A methionine sits in a loop of the YjcQ protein from Clostridia, close to three isoleucines and several acidic side chains. This surface was the target of a 72-residue helical minibinder. All structures and binding effects described here were computed, not measured.

Target: MKAKHKEILQLIQTHCVDGKELDMADFIRIGSSLTMQELPQLVLVLERQGYIEAIEIDMCCGADYIVTGITEQGVEYLKTLL

Starting binder: SERRERLIRKIAYKLVAMNYPYVGPNDEDIDFMVDRLVDKVLKVFPGLSRREARRRLRAAIRRAFREIEAAQ

Predicted starting complex, target first:
Amino acid sequence: MKAKHKEILQLIQTHCVDGKELDMADFIRIGSSLTMQELPQLVLVLERQGYIEAIEIDMCCGADYIVTGITEQGVEYLKTLL
Amino acid sequence: SERRERLIRKIAYKLVAMNYPYVGPNDEDIDFMVDRLVDKVLKVFPGLSRREARRRLRAAIRRAFREIEAAQ
């Protein structure tokens, strides 16, 4: 679990620069080892804990997320995982 | 404003693409999608009025339909 959080937070730090956003497919494209099946739940957990900012785009059969950044709390959490 | 336009377009495109072809570029479907997205846009860009957010979303949704239909 913490290794997966570390990966997601590092990818956000690297790729959510200059206002760029990441949807779930973007994580796969930029080289995440995580799957489309597990990503949404991990993003939801990190958002609920206040570590990242994300926009939920919900549909009748599920949701997608657009991650817009990492929070100060998320940066501090990531330091504990390095 | 370039970031704002890009993000609004991305949000609109995802909702249209996720529901295509069960939604179309008719006014009823567009208004439904705008209503679903407007508060999400206002949360990210609180300096927009609701009227401005709705206007930008409507344009972005119509653009998304054009792009998706052109790719068919």

Initially, the binder's first helix laid Leu7, Ile11, Leu15 and Met18 across the target's Ile55, Ile57 and Met59, while its arginines and lysines paired with nearby acids.

## Round 1: Ala71→Gln

By the model's reckoning, Ala71→Gln bound about as well as the starting design, which remained the running best. Neither side chain, near the end of the third helix, made lasting contact with the target.

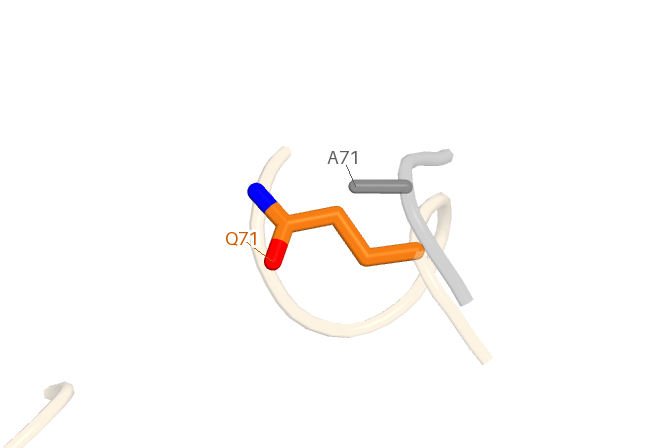
Ala71→Gln, with the old side chain gray and the new orange; target residues, blue in close-ups, are too distant to appear. Only one of the repeated predictions is pictured each time, with dashes for its possible hydrogen bonds; only those that persist from model to model count as bonds in the text.

## Round 2: Leu7→Pro

Leu7→Pro reduced predicted binding. Leucine had rested against the target's Glu21 and Ile55, whereas the variant could not be placed reliably. Proline lacks a backbone amide hydrogen and probably disrupted the first helix.

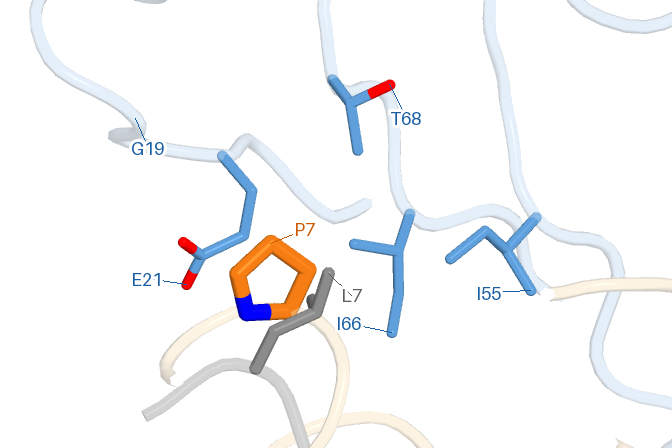
Leu7→Pro beside the target's Glu21, Ile55 and Ile66.

## Round 3: Glu2→Arg/Met18→Lys/Ile61→Leu

With Glu2→Arg/Met18→Lys/Ile61→Leu, modelled binding held steady, and the mutations were not kept. Binder residue 18 traded contact with the target's Met59 and Asp64 for hydrogen bonds to its backbone at Cys61 and Gly62, perhaps an even exchange. The other two positions stayed outside the interface.

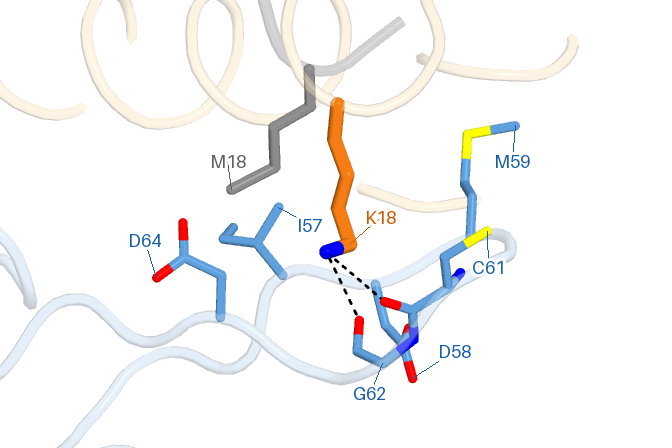
Met18→Lys near the target's Met59, Cys61, Gly62 and Asp64.

## Round 4: Arg3→Tyr/Met18→Lys/Arg36→His

The verdict on Arg3→Tyr/Met18→Lys/Arg36→His was far better predicted binding, and it became the running best. Lys18 lay along the target's Ile57 and Asp58 and formed a salt bridge with Asp64, using both its hydrocarbon stem and its charged tip. His36 gave up arginine's bridge to target Asp58 but touched Met59 and hydrogen-bonded to the Glu56 backbone.

Tyr3 stayed against target Gly19, losing a hydrogen bond there and a bridge to Glu21. Elsewhere, the binder's Asn19 gained a hydrogen bond to the target's Ile57 backbone. No single mutation could be credited.

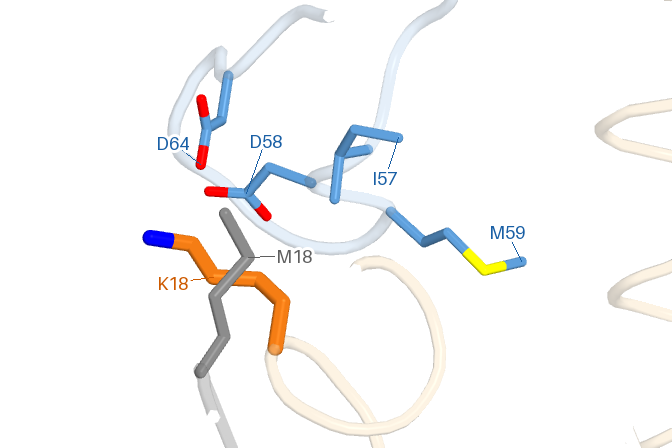
Met18→Lys beside the target's Ile57, Asp58, Met59 and Asp64.

## Round 5: Leu15→Met

Computed affinity for Leu15→Met declined from the running best. Methionine still touched the target's Ile57 and Met59, but the binder lost Lys18's salt bridge and Asn19's bond to Ile57. Leucine's shape may have supported those neighbours better.

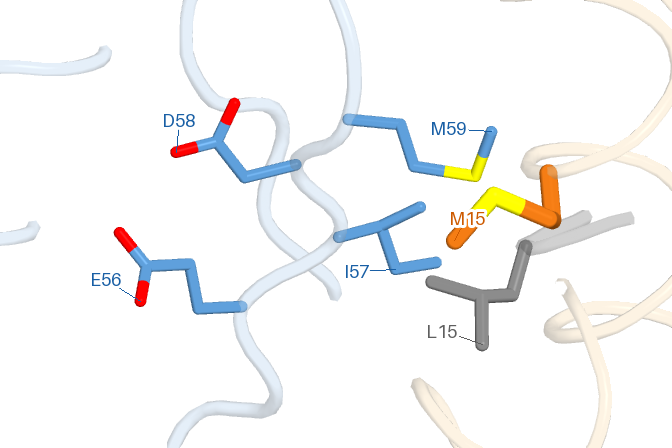
Leu15→Met near the target's Ile57 and Met59.

## Round 6: Pro21→Arg

The model judged Pro21→Arg a weaker binder than the running best. This loop position engaged the target in neither form, yet the same Lys18 and Asn19 interactions disappeared. Proline's rigidity may have steadied the adjacent helix end.

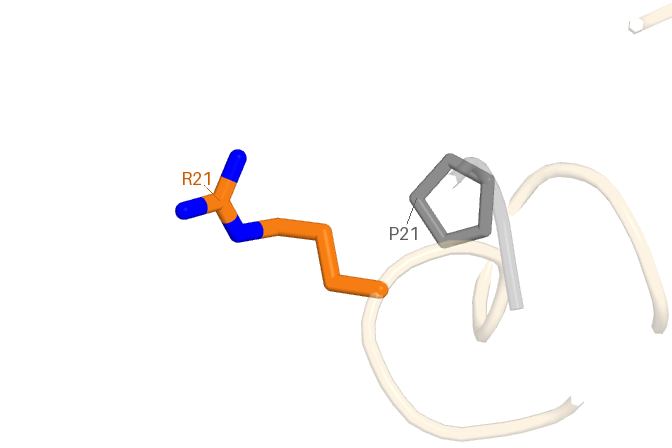
Pro21→Arg, with the old binder laid onto the new pose and no target residue close enough to draw.

## Round 7: Lys14→Arg

The predicted effect of Lys14→Arg was to reduce binding. Arginine retained lysine's contacts with the target's Asp23, Ile57 and Ile66 and added a salt bridge to Asp64, so the contacts did not explain the decline.

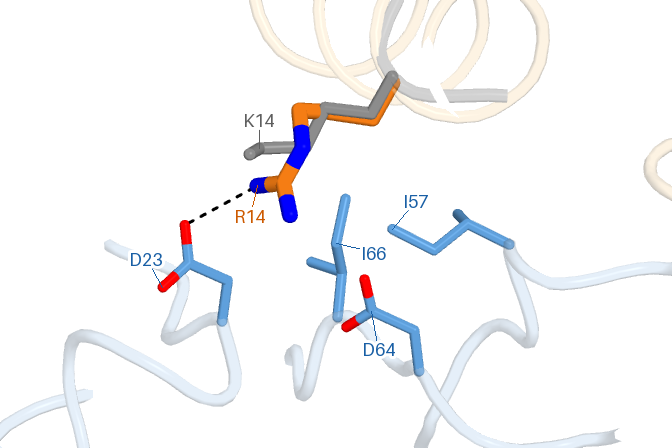
Lys14→Arg among the target's Asp23, Ile57, Asp64 and Ile66.

## Round 8: Lys18→Leu

With Lys18→Leu, modelled binding weakened. Leucine still reached the target's Ile57 but could not pair with Asp64, and the binder's Asn19 lost its hydrogen bonds to the target backbone at Ile57 and Met59. Hydrophobic contact alone seemed insufficient here.

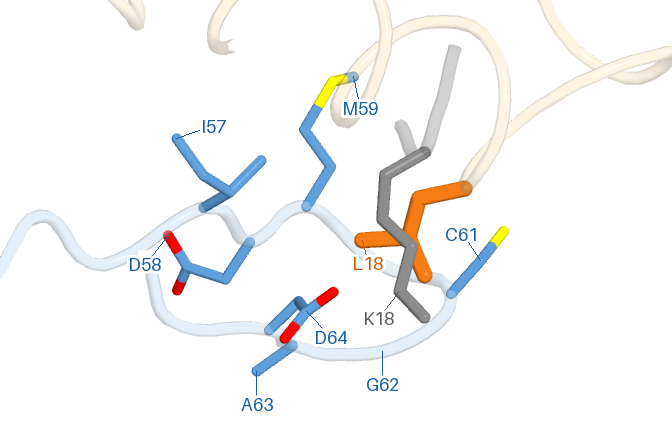
Lys18→Leu near the target's Ile57, Asp58 and Asp64.

## Round 9: Arg6→Asn/His36→Asn/Lys43→Tyr

The Arg6→Asn/His36→Asn/Lys43→Tyr variant was expected to bind far worse, and no dependable bound arrangement emerged. Arg6 had held the target's Gly19 and Glu21, and His36 its Glu56 and Met59, while Lys43 had only grazed its Glu53. Removing two anchors together was a plausible cause.

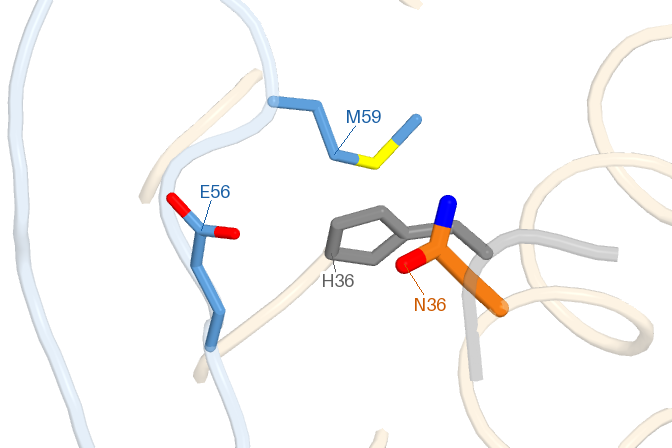
His36→Asn beside the target's Glu56 and Met59.

## Round 10: Ile11→Pro/Lys14→Arg/Tyr20→His

Predicted affinity for Ile11→Pro/Lys14→Arg/Tyr20→His fell sharply, leaving the binder's placement uncertain. Ile11 had nestled against the target's Ile55 and Ile66, and proline probably spoiled both that packing and the helix. However, Arg14 had already been unfavorable alone. Tyr20 had merely brushed target Met59.

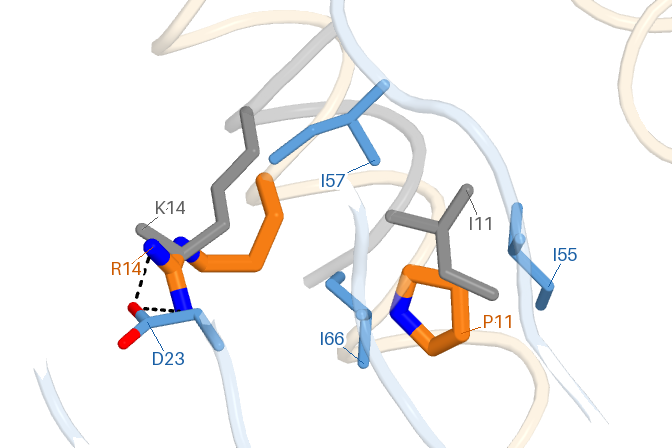
Ile11→Pro/Lys14→Arg near the target's Asp23, Ile55, Ile57 and Ile66.

## Round 11: Lys10→Arg/Leu15→Met/Lys18→Leu

By the model's reckoning, Lys10→Arg/Leu15→Met/Lys18→Leu was a much weaker binder. Arg10 added salt bridges to the target's Asp23 and Asp26, and Met15 retained leucine's partners, but Leu18 lost the bridge to target Asp64. The binder's Asn19 and His36 also lost their hydrogen bonds to the target backbone.

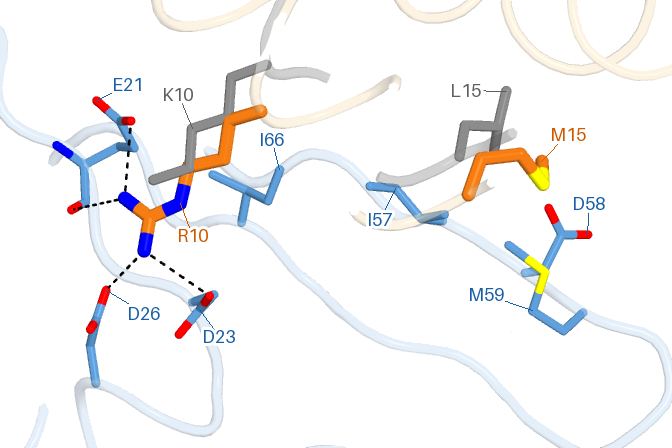
Lys10→Arg/Leu15→Met with the target's Glu21, Asp23, Asp26, Ile57 and Met59.

## Round 12: Arg6→Glu/Leu15→Ile/Leu37→Ile

Arg6→Glu/Leu15→Ile/Leu37→Ile greatly reduced computed binding. Glu6 lost arginine's hold on the target's Gly19 and Glu21, plausibly through charge repulsion. Ile15 still met target Ile57 and Met59, and Ile37 lost only marginal contacts, but the binder's Lys18 bridge and Asn19 hydrogen bonds vanished.

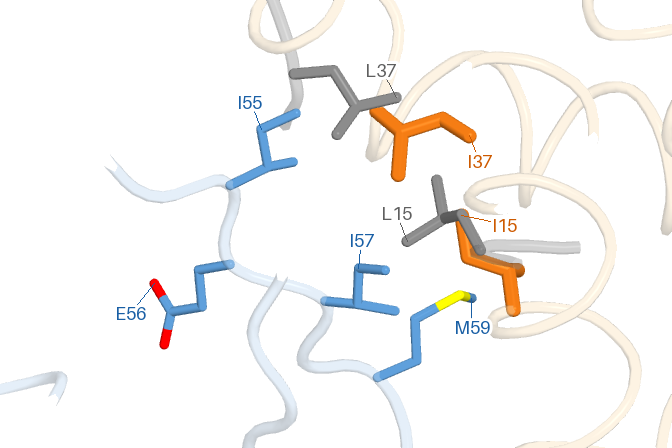
Leu15→Ile/Leu37→Ile near the target's Ile55, Glu56, Ile57 and Met59.

## Round 13: Lys10→Arg

With Lys10→Arg alone, predicted binding weakened severely. Lysine had paired with the target's Glu21, whereas arginine also bridged Asp23 and Asp26. Only the contact between binder Val44 and target Thr68 was lost, leaving so large a decline unexplained. As in round 7, extra salt bridges were a poor guide.

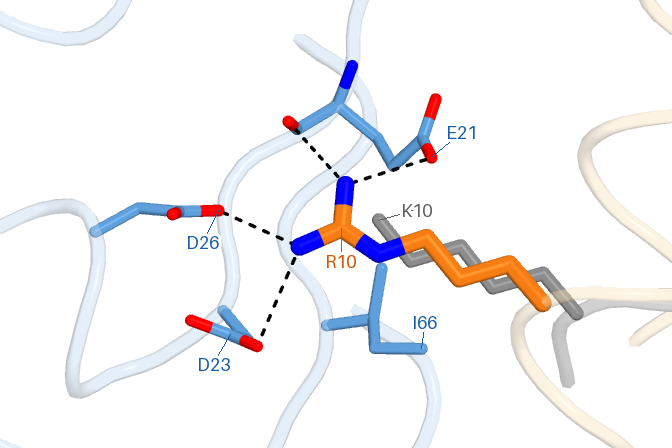
Lys10→Arg among the target's Glu21, Asp23, Asp26 and Ile66.

## Round 14: Leu15→Glu/Asn19→Tyr/Lys40→Arg

The verdict on Leu15→Glu/Asn19→Tyr/Lys40→Arg was far worse modelled binding, without a trustworthy complex. Glutamate put a charge where leucine had covered the target's Ile57 and Met59, probably a costly burial. Also at risk were Asn19's hydrogen bonds and Lys40's contacts with target Glu47 and Ile55.

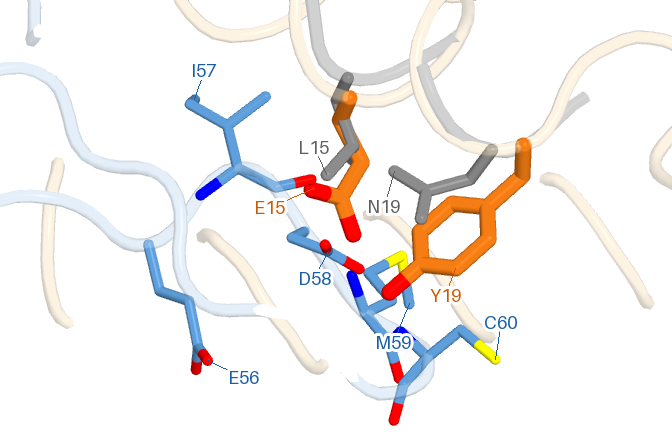
Leu15→Glu/Asn19→Tyr, laid onto the earlier design's pose, near the target's Ile57, Asp58 and Met59.

## Round 15: Val44→Leu

Computed affinity improved with Val44→Leu, which became the running best. Leucine touched the target's Thr68, as valine had, and the binder's Lys43 gained a salt bridge to target Glu53. The longer side chain may have seated the second helix more favorably.

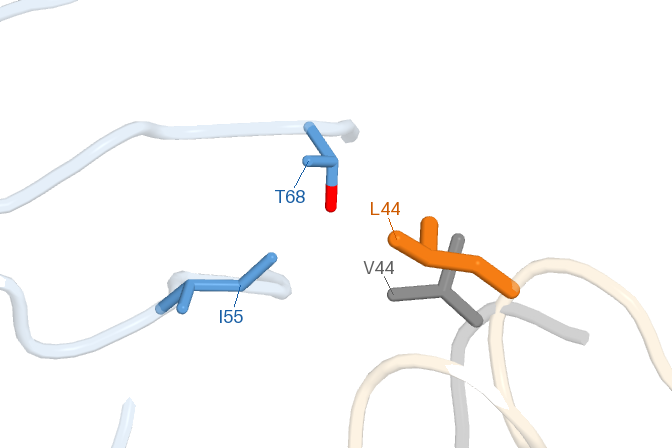
Val44→Leu beside the target's Ile55 and Thr68.

## Round 16: Leu15→Met/Asp27→Pro/Lys43→Arg

The model judged Leu15→Met/Asp27→Pro/Lys43→Arg a far weaker binder than the running best. Met15 lost the target's Ile57, Arg43 lost its Glu53, and the binder's Asn19 and His36 lost their hydrogen bonds. Position 27 remained outside the interface, although proline could have altered the second helix.

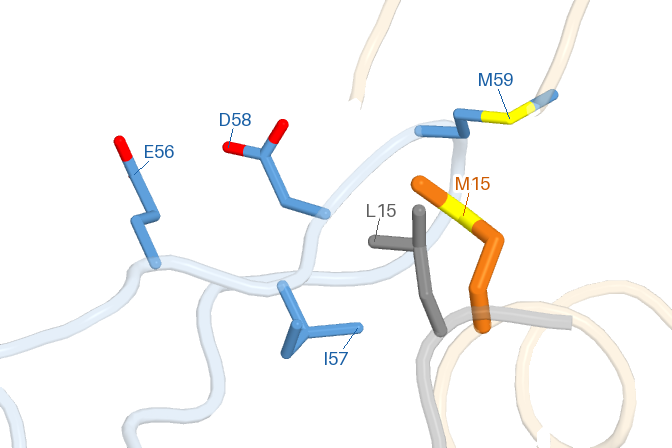
Leu15→Met near the target's Glu56, Ile57, Asp58 and Met59.

## What the predictions favor

The best design carried Arg3→Tyr/Met18→Lys/Arg36→His/Val44→Leu and was predicted to bind far better than the start, with a confidently modelled interface.

Final binder: SEYRERLIRKIAYKLVAKNYPYVGPNDEDIDFMVDHLVDKVLKLFPGLSRREARRRLRAAIRRAFREIEAAQ

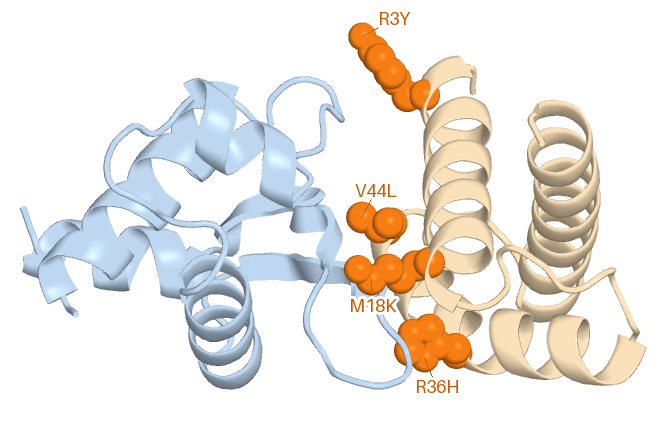
The final complex, with the target pale blue, the binder pale orange and the mutated side chains as orange spheres.

The predictions favor a hydrophobic centre: binder Ile11 on target Ile55, Leu15 on Ile57 and Met59, and Phe32 and Met33 also on Met59. Leucine is preferred to valine at binder position 44, against target Thr68. Alongside, the binder's Asn19 and His36 hydrogen-bond to the target backbone, interactions that many poorer variants lost.

The target's acids call for positive partners: binder Arg6 for Glu21, Lys10 for Glu21 and Asp23, Lys14 for Asp23, Lys18 near Asp64, Lys40 for Glu47 and Lys43 for Glu53. Charge alone is not enough, since lysine outperformed arginine at positions 10 and 14. The predictions also argue against proline within the first helix, methionine at 15, leucine at 18 and arginine in place of the loop's Pro21.